# Antibody Fv designs against a HicB-like antitoxin

The target is a bacterial protein containing the HicB-like antitoxin domain of a toxin-antitoxin system.

Target sequence: MHQYVVIYERPEGALNWGAYVPDLPGCIAVGDSLDEVKAEMATAIALHLEALQRHGYAIPLPSSVAGTVSVA

Starting Fv, with heavy (HC) and light (LC) chains each numbered sequentially: VH: QVQLVQSGAEVKKPGASVKVSCKASGYTFTSSWIHWVRQAPGQGLEWMGYIAFQDGAAKYHQNFKDRVTMTRDTSISTAYMELSRLRSDDTAVYYCARELLSPNGPYSMDYWGQGTTVTVSS VL: DIVMSQSPSSLSASVGDRVTITCKSSQSLYLSNLNINKLAWYQQKPGKSPKLLIYWGSNLESGVPDRFSGSGSGTDFTLTISSLQPEDFATYYCQQDKNGTTFGQGTKLEIK

This is the structural model for those sequences.
């Protein structure tokens, strides 16, 4: 069981949300709300891993940690 | 617009080789595979193998692994299938088909080339 | 290889008929962690390339008329055409990609 960091973003002026997975290049989702993108990303990660495995690629291990730094 | 355009028909003698090209356009190739599928006259579809466009890794069905080579040239977005030591029962239409790794798309052969007829006759 | 068997090999039908075609696999195509089946259906008209109709057992490809539907799970799958149109006379193939890639032998649908 692996846990992948997901980055959720809403570019300035955009009406839609996006997400990507730093440790899985090309694994992305988009949606109209954050909740929608969160739900879609779980499926997207699973399908991405299935495709990599089916084609005989190594599964990238989670190697990212998300954090925050407070600034004034 | 996604397109897969294949090279033209070929007539070959037994023992020769044939190299079929498949030029892809209208999508990003970084996470895609080009499958090769053939169809003998009056017969069904037979999967031959695929090539990963990004890194050139190929996987062949056991029935073809000794005679088939799949390659690609990323600079011209083209995949190739070469079949050697041709026999009369290699007479078929040869198709290329893409599989795209996309979070929202089908992980299936969704776009196919027009087919290339290869005739092997003595 | 996972063997894919289609039934019937051919059939004749009239415009407006409901048509069913079955496909059986020698091993389960179901992925429980994704709740999908690695099964696709293709349509091929004479002289033309195959066209994807259904993926993951029951998902309709974009641009495919909704008279086409896929059902089944595991080892037994069905393609249904609810009201046959003149343009539906073709050969239909099922295909698995759970382990390698294998096509069924095809089902030829002819006008009666």
């Amino acid at each position: 069981m692996h846990q992948y960091v997901v980055i959720y973003e809403r570019p300035e002026g955009a009406l839609n949300w996006g997400a990507y997975v730093p440790d899985l290049p090309g694994c992305i989702a988009v949606g109209d709300s954050l909740d929608e993108v969160k739900a879609e990303m779980a499926t997207a990660i699973a399908l991405h891993l299935e495709a990599l495995q089916r084609h005989g690629y190594a599964i990238p291990l989670p190697s990212s940690v998300a954090g925050t730094v407070s600034v004034a | 617009q996604v397109q897969l355009v294949q090279s033209g028909a070929e007539v070959k003698k037994p023992g020769a080789s044939v190299k079929v090209s498949c030029k892809a356009s209208g999508y990003t190739f970084t996470s895609s595979w080009i499958h090769w599928v053939r169809q003998a006259p009056g017969q069904g579809l037979e999967w031959m193998g695929y090539i990963a466009f990004q890194d050139g890794a190929a996987k062949y069905h056991q029935n073809f692994k000794d005679r088939v080579t799949m390659t690609r040239d990323t600079s011209i977005s083209t995949a190739y299938m070469e079949l050697s030591r041709l026999r009369s029962d290699d007479t078929a239409v040869y198709y290329c088909a893409r599989e795209l790794l996309s979070p929202n798309g089908p992980y299936s052969m969704d776009y196919w080339g027009q087919g290339t007829t290869v005739t092997v006759s003595s | 290889d996972i063997v894919m068997s289609q039934s019937p090999s051919s059939l004749s039908a009239s415009v407006g008929d409901r048509v069913t075609i079955t496909c059986k696999s020698s091993q389960s195509l179901y992925l429980s962690n994704l709740n999908i089946n690695k099964l696709a259906w293709y349509q091929q008209k004479p002289g033309k390339s195959p066209k994807l109709l259904i993926y993951w057992g029951s998902n309709l490809e974009s641009g495919v008329p909704d008279r086409f539907s896929g059902s089944g799970s595991g080892t037994d799958f069905t393609l249904t055409i609810s009201s046959l149109q003149p343009e539906d006379f073709a050969t239909y193939y099922c295909q698995q990609d759970k382990n390698g890639t294998t096509f069924g032998q095809g089902t030829k649908l002819e006008i009666k």

All structures, and the effect of every substitution, are computational predictions rather than measurements.

## HC P103N + HC Y107L + LC D97G

HC P103N + HC Y107L + LC D97G gives lower predicted affinity than the starting design, which remains the running best. Originally, HC P103 and Y107 in CDR-H3 rest against target I28 and L47 respectively, while LC D97 in CDR-L3 grazes target R54. The new design cannot be placed reliably, and no single substitution can be blamed.

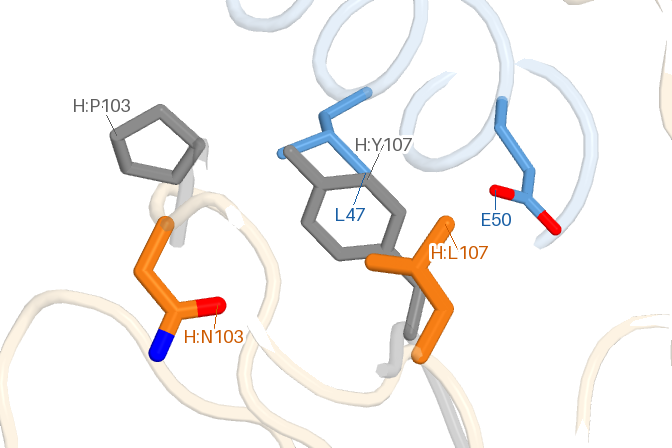
HC P103N + HC Y107L near target L47 and E50, with the old binder overlaid on the new pose, old side chains gray, new ones orange and target residues blue. Each close-up shows one of several predicted models, with close polar atoms joined by dashes; the text goes by what most predictions agree on, which may be fewer bonds.

## HC W33S + HC Y107L + LC K38E

With HC W33S + HC Y107L + LC K38E, predicted affinity is lower. The design removes the rings of HC W33 (CDR-H1), which covers target H55 and Y57, and HC Y107, which meets target L47. It also reverses the charge of LC K38 (CDR-L1), the salt-bridge partner of target E50. Lost packing and repulsion could both contribute, but the new pose is uncertain.

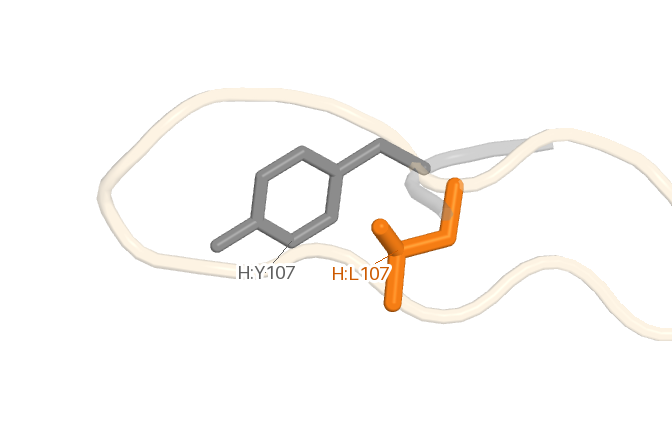
HC Y107L, with the old binder overlaid on the new pose and no target residue near enough to show.

## LC L34G

LC L34G lowers predicted affinity. This CDR-L1 leucine lies against the target's helical residues A46, L47 and E50. Glycine has no side chain to cover that surface and may also loosen the loop. Either could account for the loss, though there is no dependable pose to confirm it.

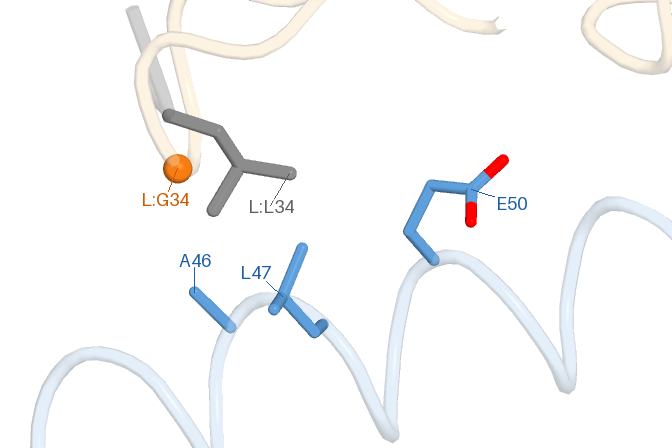
LC L34G beside target A46, L47 and E50.

## HC E99A + HC L101Q + HC Y107S

Predicted affinity falls with HC E99A + HC L101Q + HC Y107S, all in CDR-H3. In the running best, HC E99 forms a salt bridge with target R54 and a hydrogen bond with target H55, while HC L101 and Y107 contact target H48 and L47. The design gives up both charge pairing and hydrophobic bulk, so their effects cannot be separated, and its placement is unresolved.

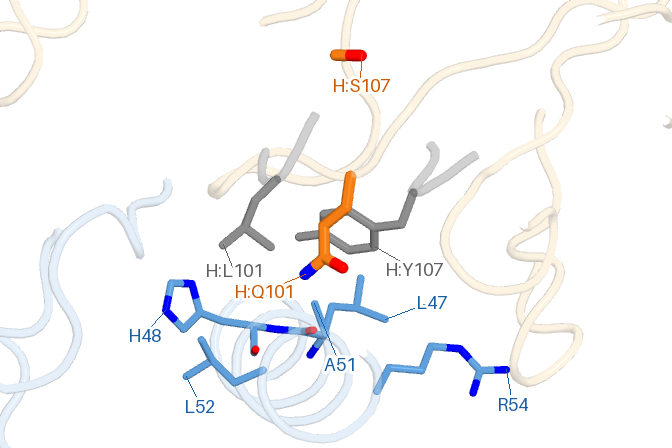
HC L101Q + HC Y107S with target L47, H48, A51, L52 and R54.

## LC I36L

The LC I36L design has lower predicted affinity. The CDR-L1 isoleucine only brushes target L47, and the leucine version has no trustworthy pose, so contacts do not explain the result. Moving the side-chain branch might disturb the shape of the loop.

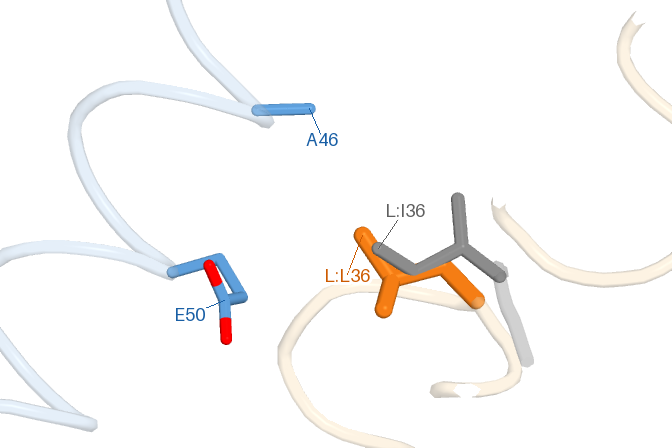
LC I36L near target A46 and E50, with the old binder superimposed on the new pose.

## HC W33D

HC W33D leaves predicted affinity lower than that of the running best. Tryptophan offers target H55 and Y57 a broad aromatic face, which a small, charged aspartate cannot supply. The new contacts are uncertain, but a need for that face would fit both this design and the earlier one containing HC W33S.

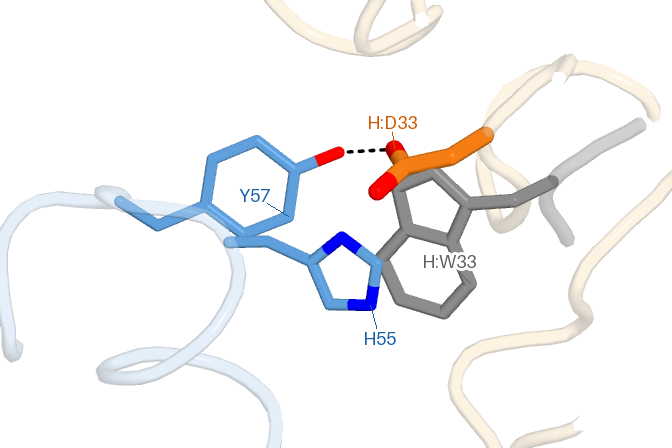
HC W33D next to target H55 and Y57.

## HC P103S

HC P103S raises predicted affinity, and this design becomes the running best. Where proline leans on target I28, serine hydrogen-bonds to that strand residue's backbone and contacts target A44. Nearby, HC L101 gains contact with target L52, and HC N104 with target I28. Unlike proline, serine can donate hydrogen bonds, which suits an exposed strand backbone, although the gain may also reflect the loop settling differently in this particular design.

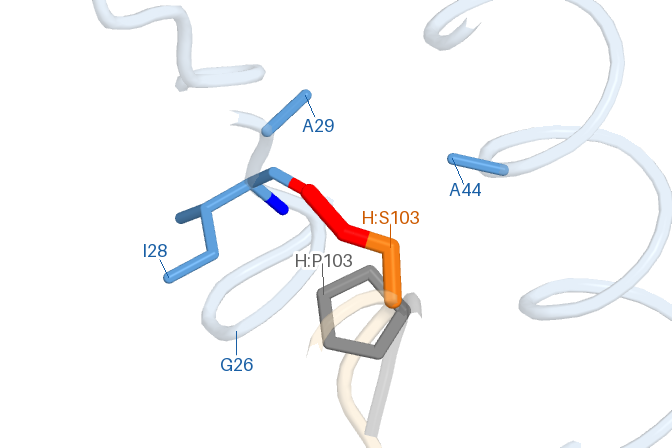
HC P103S among target G26, I28, A29 and A44.

## HC S102T + HC S103P + HC Y107R

Predicted affinity is much lower for HC S102T + HC S103P + HC Y107R. In the running best, HC S102 and S103 hydrogen-bond to the backbone of target G26 and I28, and HC Y107 lies across target L47, H48 and A51. The substitutions add a branch, restore proline and bring charge to a largely nonpolar patch. Any of these might contribute, and no reliable pose emerges.

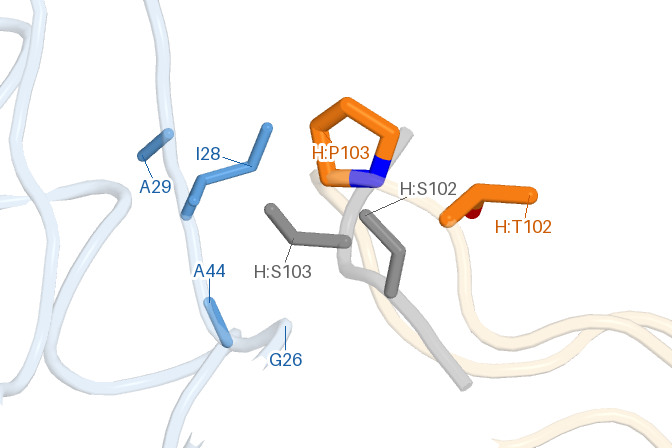
HC S102T + HC S103P with target G26, I28, A29 and A44.

## HC D55F + HC L101K + HC N104M

HC D55F + HC L101K + HC N104M sharply lowers predicted affinity. Phenylalanine cannot reproduce the hydrogen bond from HC D55 (CDR-H2) to target Y57. Lysine puts a charge where HC L101 meets target H48 and L52, and methionine replaces HC N104 beside target I28. With the new arrangement undetermined, the cause stays open.

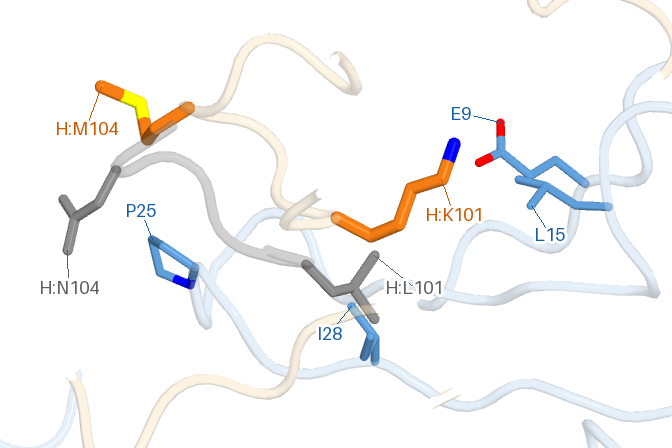
HC L101K + HC N104M with target E9, L15, P25 and I28, the old binder overlaid on the new pose.

## LC D97Q

With LC D97Q, predicted affinity is much lower. Although marginal in the starting interface, LC D97 forms a salt bridge with target R54 in the running best. Glutamine is longer and uncharged. Its position is not reliably modelled, but so large a loss from one substitution suggests that negative charge here matters.

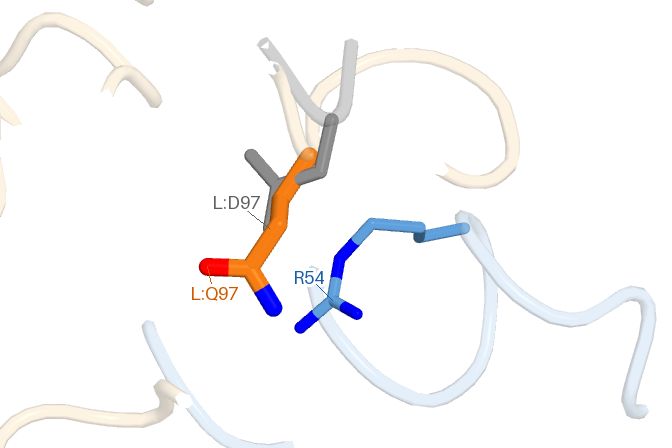
LC D97Q beside target R54.

## LC K38Q

LC K38Q results in lower predicted affinity. Lysine forms a salt bridge with target E50 while sitting near the like charge of target R54, whereas glutamine offers target E50 a hydrogen bond. Elsewhere, HC L101 gains contact with target A51 and HC N104 loses target I28. Any relief of repulsion apparently fails to make up for what is lost.

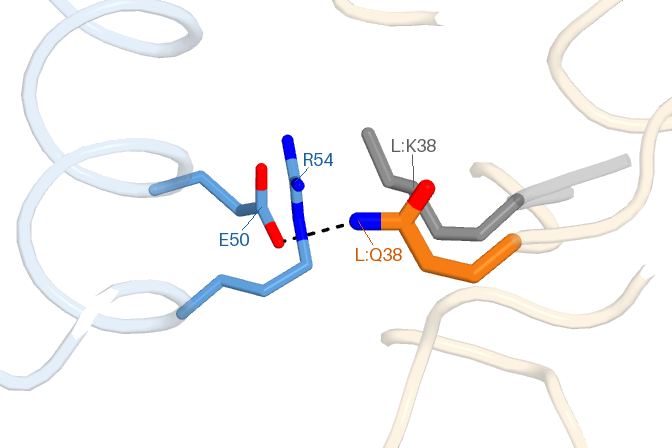
LC K38Q with target E50 and R54.

## HC A52F

Predicted affinity is higher with HC A52F, which joins the running best. Both alanine and phenylalanine at this CDR-H2 position only skim target Y57, so direct contact does not explain the gain. HC W33 acquires a hydrogen bond to target H55, suggesting that the larger ring may help position its neighbours.

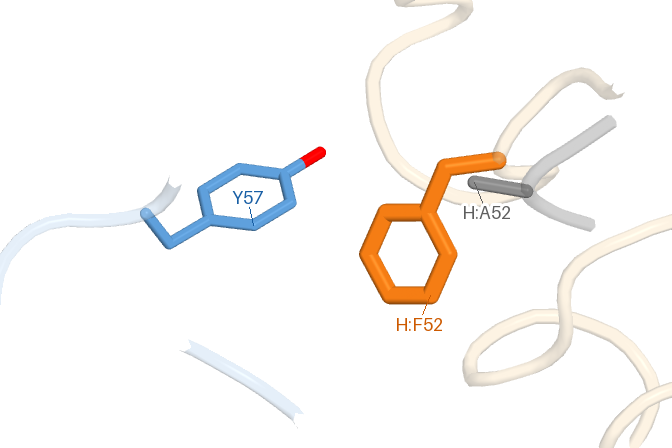
HC A52F near target Y57.

## LC K38R

LC K38R gives higher predicted affinity and is carried forward. The contacts do not account for this: arginine loses lysine's salt bridge to target E50 and stays close to the positive target R54, while the hydrogen bond from HC W33 to target H55 disappears. The variants tried here are consistent with a preference for a long, basic side chain, but that salt bridge appears dispensable.

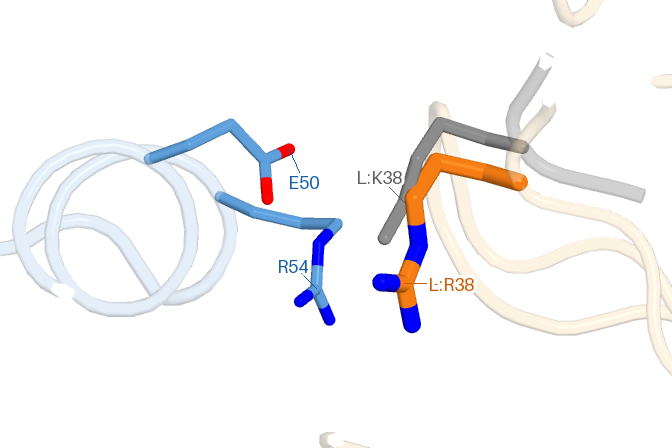
LC K38R with target E50 and R54.

## HC S103G

HC S103G leaves predicted affinity about the same, so the running best keeps serine. Glycine retains a backbone-to-backbone hydrogen bond with target G26, but loses the side-chain bonds to the backbone of target G26 and I28 and the contact with target A44. HC N104 may compensate: it leaves target I28, contacts target A44 and L47, and hydrogen-bonds to the target A44 backbone.

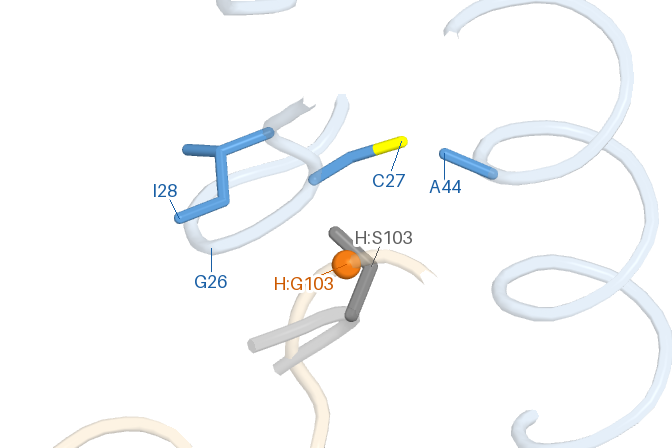
HC S103G among target G26, C27, I28 and A44.

## HC S103P

Predicted affinity is essentially unchanged by HC S103P, and serine again stays. Proline trades serine's hydrogen bonds for nonpolar contact with target I28 and A44. HC L101 loses target L52, HC N104 loses target I28, and HC S102 no longer bonds to the target G26 backbone. Serine's earlier advantage therefore seems to depend on context, fading once HC F52 and LC R38 are present.

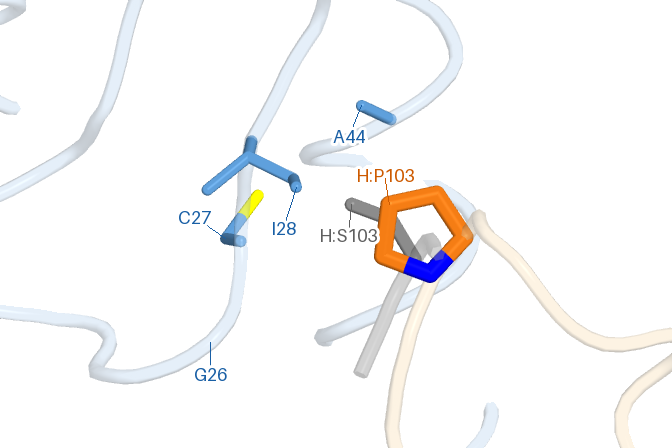
HC S103P among target G26, C27, I28 and A44.

## HC Y107F

The HC Y107F design roughly matches the running best in predicted affinity and is not adopted. Either ring sits against target L47 and A51, so the hydroxyl appears unnecessary. A preference for an aromatic ring also fits the losses with leucine, serine and arginine here, though each came with other substitutions.

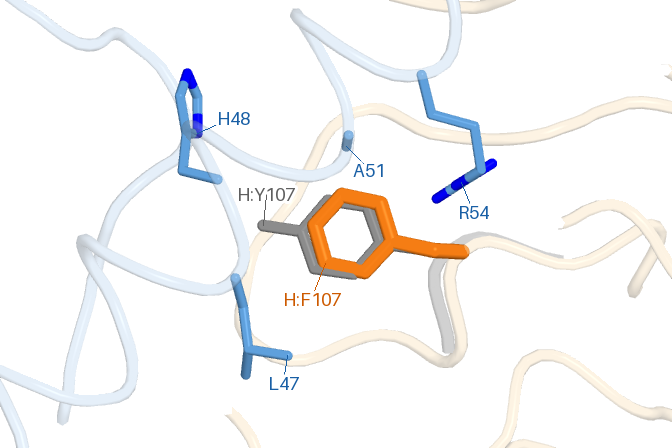
HC Y107F with target L47, H48, A51 and R54.

## HC S31L + HC Y50L + HC A57N

HC S31L + HC Y50L + HC A57N raises predicted affinity, and all three enter the running best. In CDR-H1, HC L31 reaches target P25, where serine had no consistent contact. In CDR-H2, HC L50 gives up tyrosine's hydrogen bond to target H55 but touches both target H55 and Y57. HC N57 turns alanine's glancing contact with target Y57 into packing and a backbone hydrogen bond.

Around them, HC W33 gains target A51 and L52, HC K59 bonds to the target G56 backbone, and HC D55 loses its bond to target Y57. Broader coverage of the target's loops may explain the gain, but this design isolates no substitution.

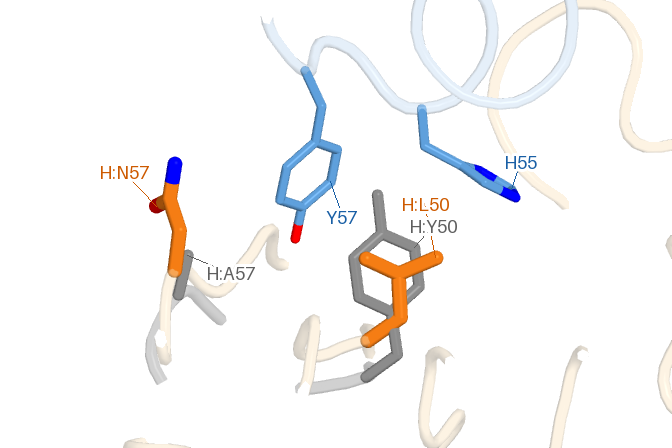
HC Y50L + HC A57N beside target H55 and Y57.

## HC L50Y

With HC L50Y, predicted affinity holds about level, and leucine is kept. Tyrosine recovers its hydrogen bond to target H55 but lacks leucine's contact with target Y57. HC D55 bonds to target Y57 again, and HC K59 to the target H55 backbone. In exchange, HC W33 loses target A51 and L52, and HC N57 loses its backbone bond. The preceding gain thus probably comes from HC S31L, HC A57N or both.

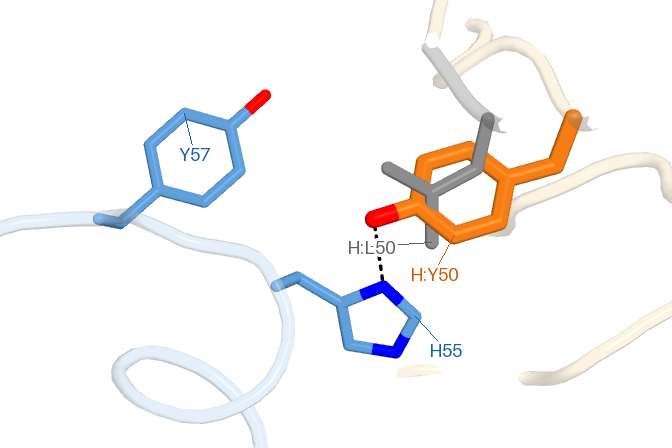
HC L50Y beside target H55 and Y57.

## HC S31L + HC Y50L + HC A52F + HC A57N + HC P103S + LC K38R

The best design overall carries these substitutions. Its predicted affinity is much higher than that of the starting design, and its interface is modelled with confidence.

Final sequences: VH: QVQLVQSGAEVKKPGASVKVSCKASGYTFTLSWIHWVRQAPGQGLEWMGLIFFQDGNAKYHQNFKDRVTMTRDTSISTAYMELSRLRSDDTAVYYCARELLSSNGPYSMDYWGQGTTVTVSS VL: DIVMSQSPSSLSASVGDRVTITCKSSQSLYLSNLNINRLAWYQQKPGKSPKLLIYWGSNLESGVPDRFSGSGSGTDFTLTISSLQPEDFATYYCQQDKNGTTFGQGTKLEIK

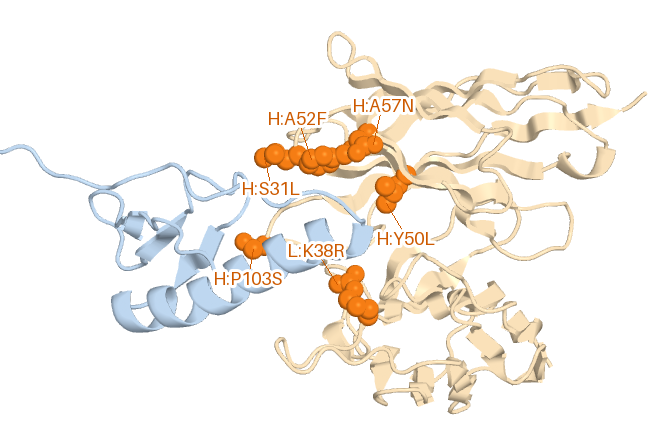
The whole final complex, with the target pale blue, the binder pale orange and side chains that differ from the start as orange spheres.

The predictions favor a binder that covers the target's helical face from A44 to H55 with hydrophobic and aromatic side chains. LC L34, LC W56 and HC Y107 gather around target L47, HC L101 meets target H48 and L52, and HC W33 spans target A51, L52, H55 and Y57. Single substitutions support keeping leucine at LC 34 and tryptophan at HC 33, while either tyrosine or phenylalanine serves at HC 107.

Around target R54, they favor the acidic partners LC D97 and HC E99, although only the former is tested alone. Arginine is the preferred residue tried at LC 38, as is phenylalanine at HC 52, for reasons the direct contacts leave unclear. HC L31 and N57, facing target loop residues P25 and Y57, are best kept together. There is more freedom at HC 50, which accepts leucine or tyrosine, and at HC 103, where serine, glycine and proline fare alike in the later designs.

The changes to avoid, by these predictions, are neutralizing LC D97, removing the basic side chain at LC 38, shrinking HC W33 or LC L34, and even the conservative LC I36L. Polar or charged replacements at HC 101 and 107 also look unfavorable, though that evidence comes only from combined substitutions.